Interface edits in an antibody Fv designed against YtxJ

The target was the bacterial bacillithiol system redox-active protein YtxJ: MNKLQSVEDLAEALHESIERPILLFKHSLTCPISTRALNELQSYLEHADSRISYKLITVQTARGVSDEAASKLRLTHQSPQAILVRNGREVWSASHFDITASALAEAIRRAVG

The starting Fv was: VH: QVQLQESGPGLVAPSQSLSITCTVSGFSLTSYSVNWVRQPPGKGLEWLGMIVYYGDKVYNSALKSRLSISKDNSKSQVFLKMNSLHTDDTARYYCARSDQYGMDYWGQGTTVTVSS VL: DIVLTQSPASLSASVGETVTITCRASGNVDKELAWYQQKQGKSPQLLVYYASFLADGVPSRFSGSGSGTQYSLKINSLQPDDFGSYYCQHSYETITFGGGTKLEIK

Folding the sequences together gives this model.
């Protein structure tokens, strides 16, 4: 899973979403629910669809990236938050307890299928 | 059984540095995050910072310039260093494990007195 | 940073009574709020996480509630072992504890 550490990294990821979908995951280091959601994502990644690129935004160390993602995608910031992006646009998102391995698998299957 | 135990210097002079070691057992530092929390005598709890199970760190913003947290996974130890001590840093210092539910296990704490 | 204000700061109550302690955040903490109990001379213990879920081993007479900026801890039918200090704590982007509420026997 690739960390986005600059707004330039985010711009490259959004550009990549024109050719292949990307999953952005916003993670909060201090939030126990974010830890649970990251574990769900990691469980999904054991059988990850290789047609999707997976990106991590850590709120505490990449706040500018997190803010820019919220602005560019026109989504209210949440953490944890999973955002599936295609053609520079959000096509699915989930936050908090809605982030499960099965929800991720279903959303990604729809985006590539 | 899950246990955390703090070990520190007891008495430290102002302007010196504080080093405290948290030794853990019953769980792996690669699976759980560890927090540092202090409590001045007769006062409330103050969070100092944490080291996440995969190594990222977060610090209390008011103390960030003086704090350093690190760990050695193979020795089951987490380290707190605080520079430029003041008498206001006198407190009981705790380490506490956290997971997806919060700080579920705490050490007994170690008292550090900053005095001339 | 978001500040947590607990009220009351101290409270006297009798065994068998029901009490409610409140925690008000200066900004939305989105239910990322926990409650801890600290008995005299002991380490804190987790009671409630994510505003309303009980930690393992916590009696059902404890309950947490709230959302946004306002949260509560309710203790039904106080037992002698419940006296001590209670702290709320949020984890929204950073970690901060409330100032505490001391619960004393009347």
């Amino acid at each position: 899973m690739n960390k986005l550490q600059s707004v330039e990294d985010l711009a490259e990821a959004l550009h990549e979403s024109i050719e292949r979908p990307i999953l952005l995951f916003k993670h909060s280091l201090t939030c126990p629910i974010s830890t649970r959601a990251l574990n769900e994502l990691q469980s999904y990644l054991e059988h990850a669809d290789s047609r999707i690129s997976y990106k991590l935004i850590t709120v505490q160390t990449a706040r500018g990236v997190s803010d820019e993602a919220a602005s560019k995608l026109r989504l209210t910031h949440q953490s944890p938050q999973a955002i599936l992006v295609r053609n520079g646009r959000e096509v699915w998102s989930a936050s908090h307890f809605d982030i499960t391995a099965s929800a991720l698998a279903e959303a990604i299957r729809r985006a590539v299928g | 059984q899950v246990q955390l135990q703090e070990s520190g210097p007891g008495l430290v002079a102002p302007s010196q540095s504080l080093s405290i070691t948290c030794t853990v057992s019953g769980f792996s530092l690669t699976s759980y995050s560890v927090n540092w929390v202090r409590q001045p005598p007769g006062k409330g709890l103050e969070w100092l910072g944490m080291i996440v199970y995969y190594g990222d760190k977060v610090y209390n913003s008011a103390l960030k310039s003086r704090l350093s947290i690190s760990k050695d996974n193979s020795k089951s130890q987490v380290f707190l260093k605080m520079n430029s001590l003041h008498t206001d840093d006198t407190a009981r210092y705790y380490c506490a494990r956290s997971d997806q539910y919060g700080m579920d296990y705490w050490g007994q704490g170690t008292t550090v007195t900053v005095s001339s | 940073d978001i500040v947590l204000t607990q009220s009351p700061a101290s409270l006297s109550a009798s065994v068998g009574e029901t009490v409610t302690i409140t925690c008000r955040a200066s900004g939305n903490v989105d239910k990322e709020l926990a409650w801890y109990q600290q008995k005299q001379g002991k380490s804190p213990q987790l009671l409630v996480y994510y505003a309303s879920f009980l930690a393992d081993g916590v009696p059902s007479r404890f309950s947490g509630s709230g959302s946004g900026t306002q949260y509560s801890l309710k203790i039904n039918s106080l037992q002698p072992d419940d006296f001590g200090s209670y702290y709320c704590q949020h984890s929204y982007e950073t970690i901060t504890f409330g100032g505490g509420t001391k619960l004393e026997i009347k």

The site comprised a stretch from Ser28 to Asn39, helical residues Val59, Gln60 and Arg63, and loop residues His77 to Pro80, His96 and Phe97. Binder residues carry H: (heavy) or L: (light) and are numbered sequentially along each chain; unprefixed residues are the target's. All structures and binding outcomes were computed, not measured.

The first step made H:S98T and H:D99S in CDR-H3 of the starting design, which had no reliable pose. With these edits, predicted binding went up, and both were kept. H:Thr98 packed against Pro32, which H:Ser99 grazed. The added methyl group may have suited the nonpolar proline ring, although the edits were not separated.

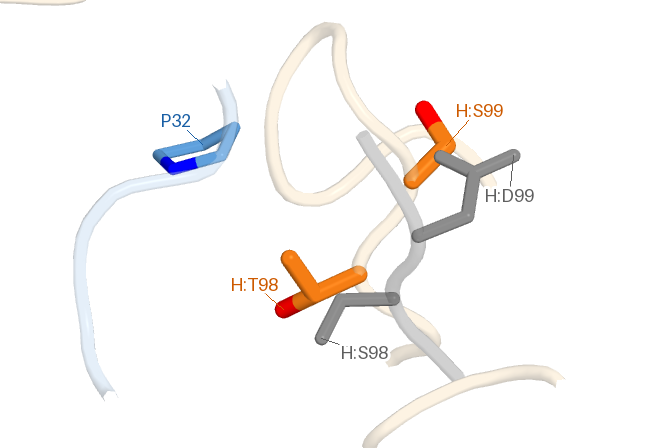
H:S98T and H:D99S beside Pro32, with old side chains in gray, new ones in orange and target residues in blue. These views use one predicted model apiece and draw its polar contacts as dashes; the text counts only contacts that most of the models share.

The second step combined H:V52I, H:Y54P, H:S99E and H:G102I. H:Val52 had rested on Leu29, H:Tyr54 had touched Leu38 and hydrogen-bonded to His27, and the other two had grazed Pro32. The predicted result was a large loss of binding relative to the best design so far. The variant could not be placed reliably, possibly because proline distorted CDR-H2 or larger side chains crowded the interface.

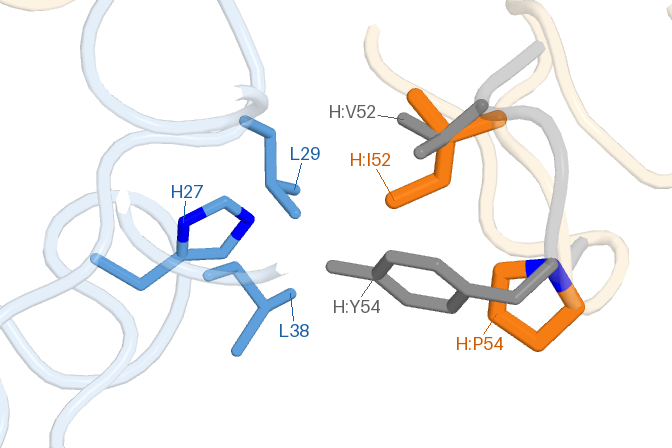
H:Y54P and H:V52I, laid onto the earlier pose, with His27, Leu29 and Leu38.

The third step made H:Y53F and H:S99D, replacing residues that lay against Thr35 and brushed Pro32, respectively. The variant was predicted to bind about as well and was not kept. H:Phe53 lightly touched Thr35 and Asn39, and H:Asp99 still brushed Pro32, suggesting that neither original side chain was essential.

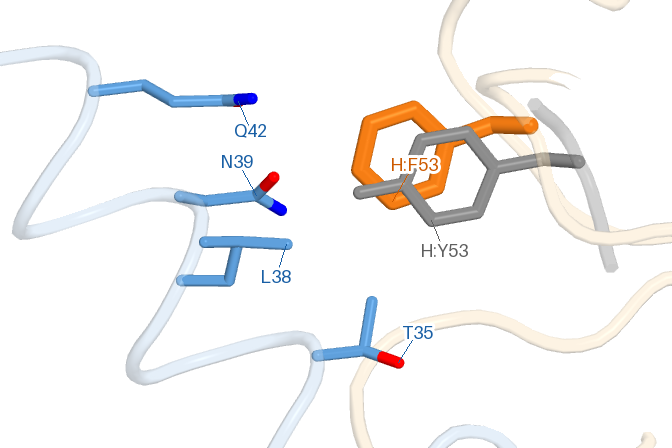
H:Y53F with Thr35, Leu38, Asn39 and Gln42.

The fourth step, L:E32Q, altered a CDR-L1 glutamate that packed against Cys31. Once it was introduced, the Fv became a weaker binder in the prediction. The edit removed a charge with little change in size, but no dependable pose remained to explain the loss.

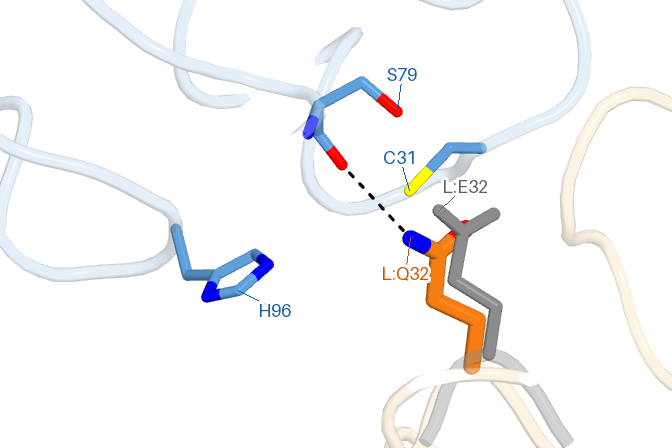
L:E32Q with Cys31, Ser79 and His96.

The fifth step, H:Y53W, enlarged the ring that lay against Thr35. As a variant of the best design so far, it was modelled as an about equally effective binder and was set aside. H:Trp53 reached Leu38 and Gln42, and H:Tyr54 gained packing with His27, while L:Tyr50 lost its contact with His96. These shifts may have offset one another.

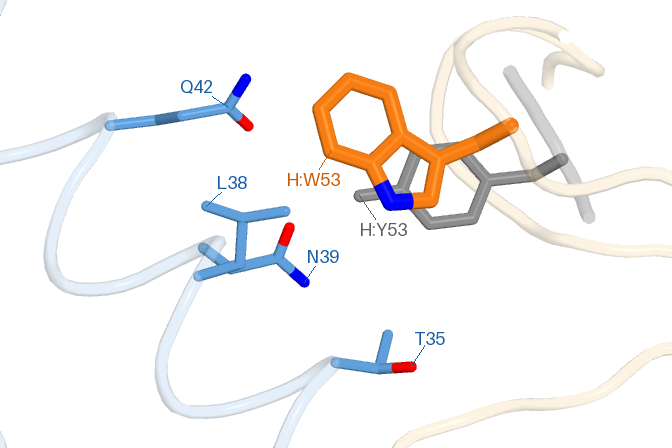
H:Y53W with Thr35, Leu38, Asn39 and Gln42.

The sixth step, H:Y101T, replaced a CDR-H3 tyrosine that only grazed Pro32. Predicted binding went up sharply, and the edit was carried forward. H:Thr101 touched Pro32 just as lightly, so the contacts did not explain the gain. A smaller side chain may have let the loop settle more easily.

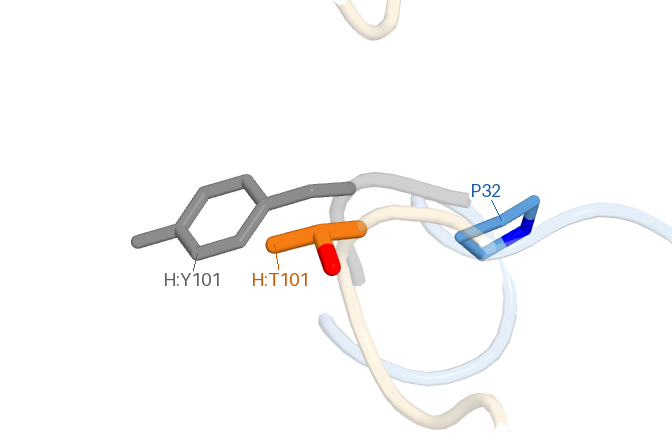
H:Y101T beside Pro32.

The seventh step, L:T94Y, changed a CDR-L3 residue in marginal contact with Thr30. The computed result was a loss of binding relative to the best design so far. The tyrosine made the same marginal contact, so its ring probably added bulk without useful packing.

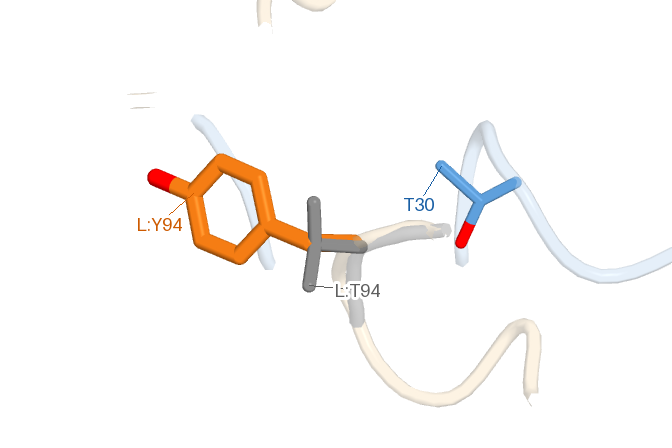
L:T94Y beside Thr30.

The eighth step combined H:D56V, L:E32F, L:E93T and L:I95N. H:Asp56, L:Glu32 and L:Ile95 had packed against Leu29, Cys31 and Thr30, respectively. L:Glu93 had touched Val59, made a backbone hydrogen bond to Gln60 and formed a salt bridge with Arg63. The variant was predicted to bind far worse and had no reliable pose. Losing the salt bridge and the nonpolar contact with Thr30 may have contributed, but no single edit could be blamed.

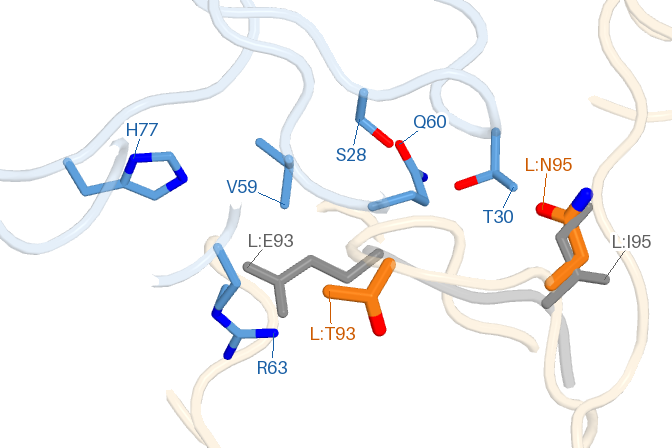
L:E93T and L:I95N with Thr30, Val59, Gln60 and Arg63.

The ninth step, L:S91Y, replaced a serine that sat against Thr30 and made a backbone hydrogen bond to it. With this edit, the Fv became a much weaker predicted binder. Its placement was uncertain, perhaps because a large ring could not fit where the backbone approached the target so closely.

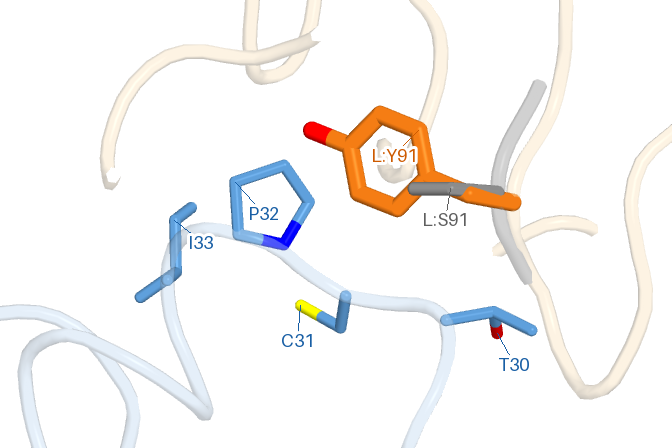
L:S91Y with Thr30, Cys31, Pro32 and Ile33.

The tenth step combined L:D30S, L:E32Q, L:F53L and L:T94G. L:Asp30 had hydrogen-bonded to His96, L:Glu32 had touched Cys31, L:Phe53 had rested on Phe97, and L:Thr94 had grazed Thr30. This variant was a stronger predicted binder, and all four edits were kept.

L:Ser30 only brushed Gln78 and His96, while L:Leu53 stayed on Phe97. L:Gln32 retained Cys31 and hydrogen-bonded to the Ser79 backbone, and L:Gly94 made a backbone hydrogen bond to Thr30. L:Glu93 exchanged its Gln60 bond for hydrogen bonds to His77 and Ser79. Glycine may have let CDR-L3 sit closer, though its effect was not isolated. Since L:E32Q alone had been unfavorable, its value apparently depended on the accompanying edits, or they outweighed its cost.

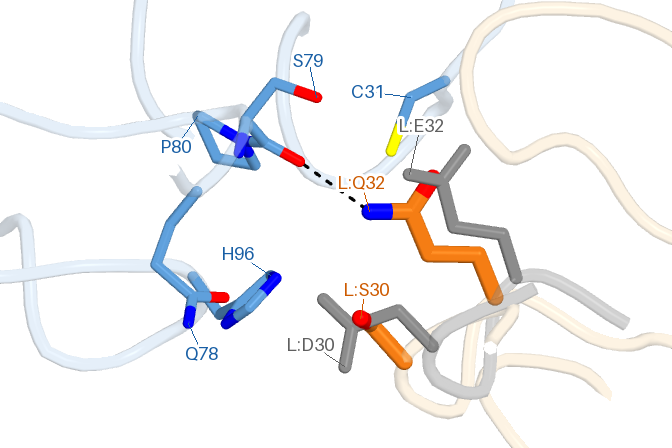
L:E32Q and L:D30S with Cys31, Gln78, Ser79 and His96.

The eleventh step paired L:Y50K with L:E93M. L:Tyr50 had packed against Ile33 and Phe97, while L:Glu93 had engaged Thr30, Val59, Arg63, His77 and Ser79. Predicted binding went down steeply, leaving no trustworthy pose. Methionine could not form the salt bridge, and lysine probably suited the nonpolar patch poorly; either could have contributed.

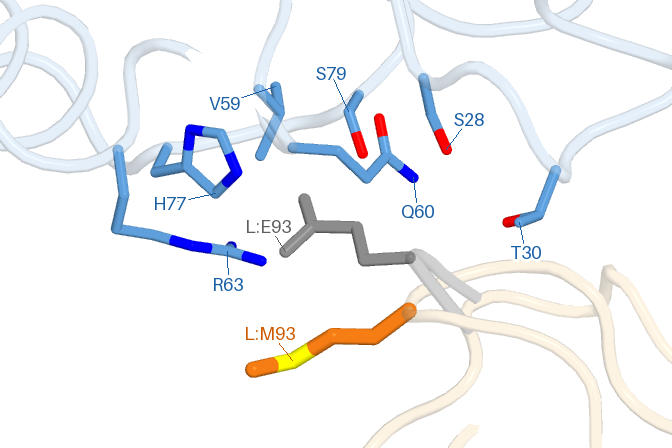
L:E93M, laid onto the earlier pose, with Val59, Arg63, His77 and Ser79.

The twelfth step, H:Y54M, replaced a CDR-H2 tyrosine that by then lay against Leu29. The modelled result was a gain in binding over the best design so far, and the edit was retained. H:Met54 made no consistent contact with the target, which left the gain unexplained.

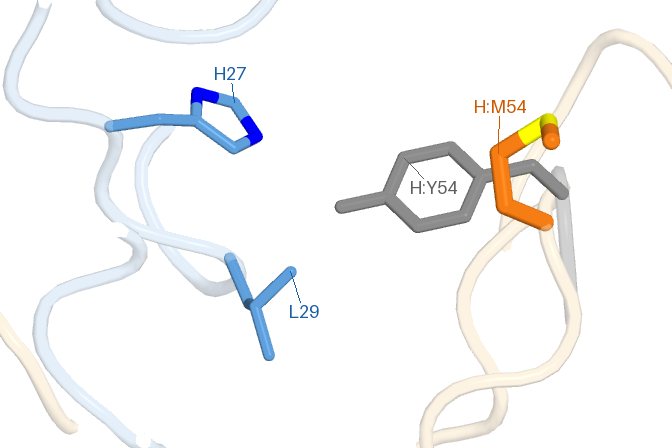
H:Y54M with His27 and Leu29.

The thirteenth step, L:E93Q, neutralized the glutamate that touched Val59, paired with Arg63 and hydrogen-bonded to His77 and Ser79. The variant was predicted to bind far worse. L:Gln93 kept Val59 and made a backbone hydrogen bond to Gln60, but lost the other interactions. New contacts from H:Tyr53 to Thr35 and from L:Tyr50 to His96 did not compensate. Because glutamine is nearly the same size as glutamate, the result pointed to the charged carboxylate.

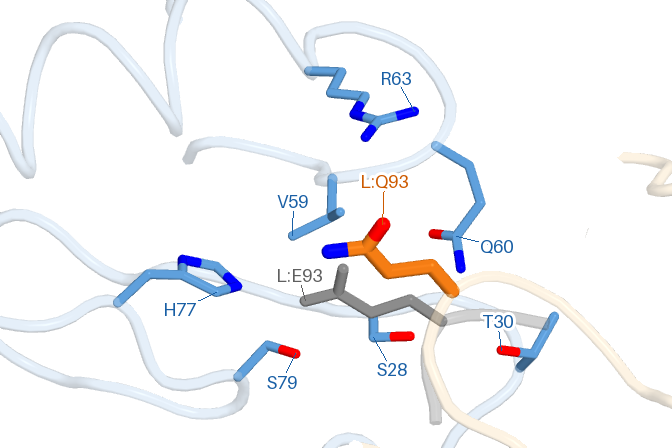
L:E93Q with Val59, Gln60, Arg63, His77 and Ser79.

The fourteenth step combined H:Y53F, H:S99D, H:T101Y and L:G94T. H:Tyr53 had brushed Thr35 and Leu38, both CDR-H3 residues had grazed Pro32, and L:Gly94 had made a backbone hydrogen bond to Thr30. Once these edits were introduced, the Fv became a much weaker binder in the model. The bond from position L:94 disappeared, and L:Glu93 traded its Ser79 bond for a backbone bond to Gln60. H:Phe53 packed against Thr35, and the light Pro32 contacts persisted. The first two edits had earlier been neutral together, making H:T101Y and L:G94T the likelier causes.

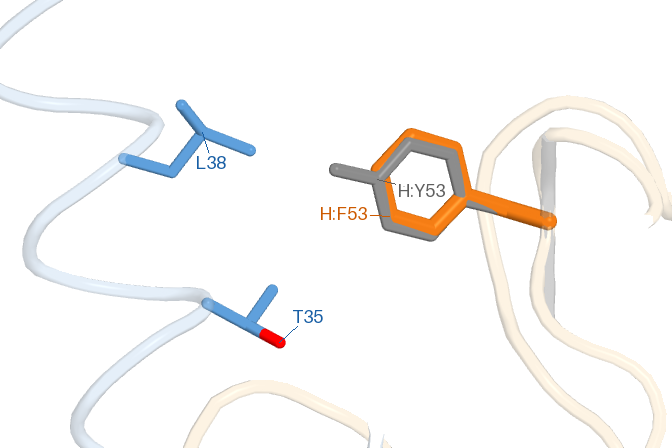
H:Y53F with Thr35 and Leu38.

The fifteenth step paired H:D56F with L:Y50M. H:Asp56 had rested on Leu29, and L:Tyr50 on Ile33, His96 and Phe97. As a variant of the best design so far, this was a far weaker predicted binder. Both new residues kept the same partners, so the contacts offered no explanation. A flexible methionine may have replaced the flat ring poorly, or the loss of aspartate may have mattered.

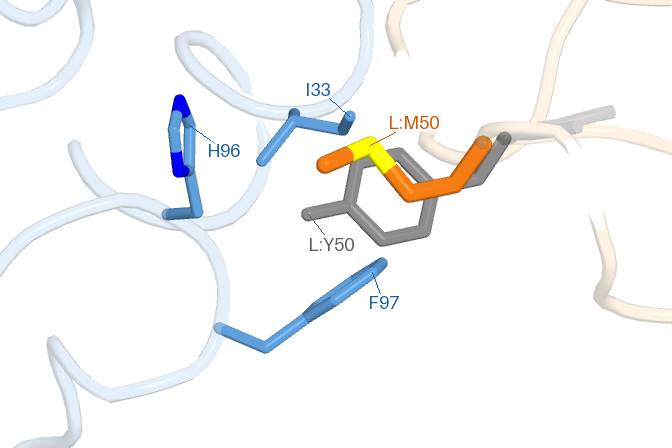
L:Y50M with Ile33, His96 and Phe97.

The best design overall came from the twelfth step and carried H:Y54M, H:S98T, H:D99S, H:Y101T, L:D30S, L:E32Q, L:F53L and L:T94G. It had a confidently modelled interface and was predicted to bind far better than the start.

Its sequence was: VH: QVQLQESGPGLVAPSQSLSITCTVSGFSLTSYSVNWVRQPPGKGLEWLGMIVYMGDKVYNSALKSRLSISKDNSKSQVFLKMNSLHTDDTARYYCARTSQTGMDYWGQGTTVTVSS VL: DIVLTQSPASLSASVGETVTITCRASGNVSKQLAWYQQKQGKSPQLLVYYASLLADGVPSRFSGSGSGTQYSLKINSLQPDDFGSYYCQHSYEGITFGGGTKLEIK

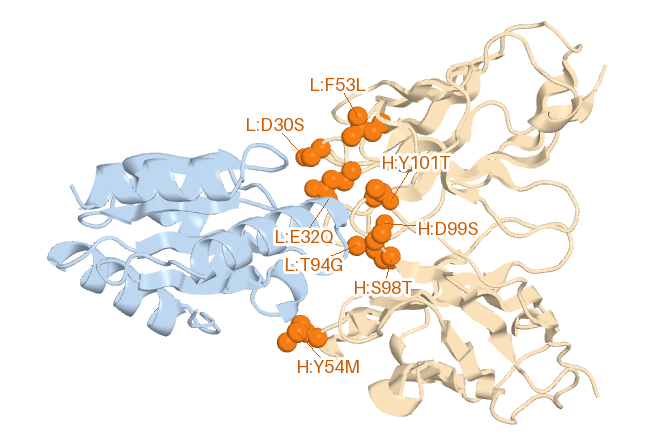
The final complex, with the target in pale blue, the binder in pale orange and side chains that differ from the start as orange spheres.

The predictions most clearly favored glutamate at L:93, paired with Arg63 and hydrogen-bonded to His77 and Ser79. Beside it, they favored small residues, L:Ser91 and L:Gly94, making backbone hydrogen bonds to Thr30. L:Tyr50 and L:Leu53 supplied aromatic and nonpolar packing around Phe97, while L:Gln32 bonded to Ser79 and His96 but was favored only alongside other edits. H:Met50, H:Val52, H:Asp56, H:Val58 and L:Ile95 formed a mostly nonpolar surface against Leu29 and Thr30, and H:Thr98 and H:Gln100 met Pro32 and Arg36, respectively. Threonine at H:101 and methionine at H:54 were preferred to tyrosine despite making little or no contact. The predictions argued against neutralizing L:93, against tyrosine at L:91, L:94 or H:101 and, less certainly because they were never edited alone, against replacing L:Tyr50 or H:Asp56.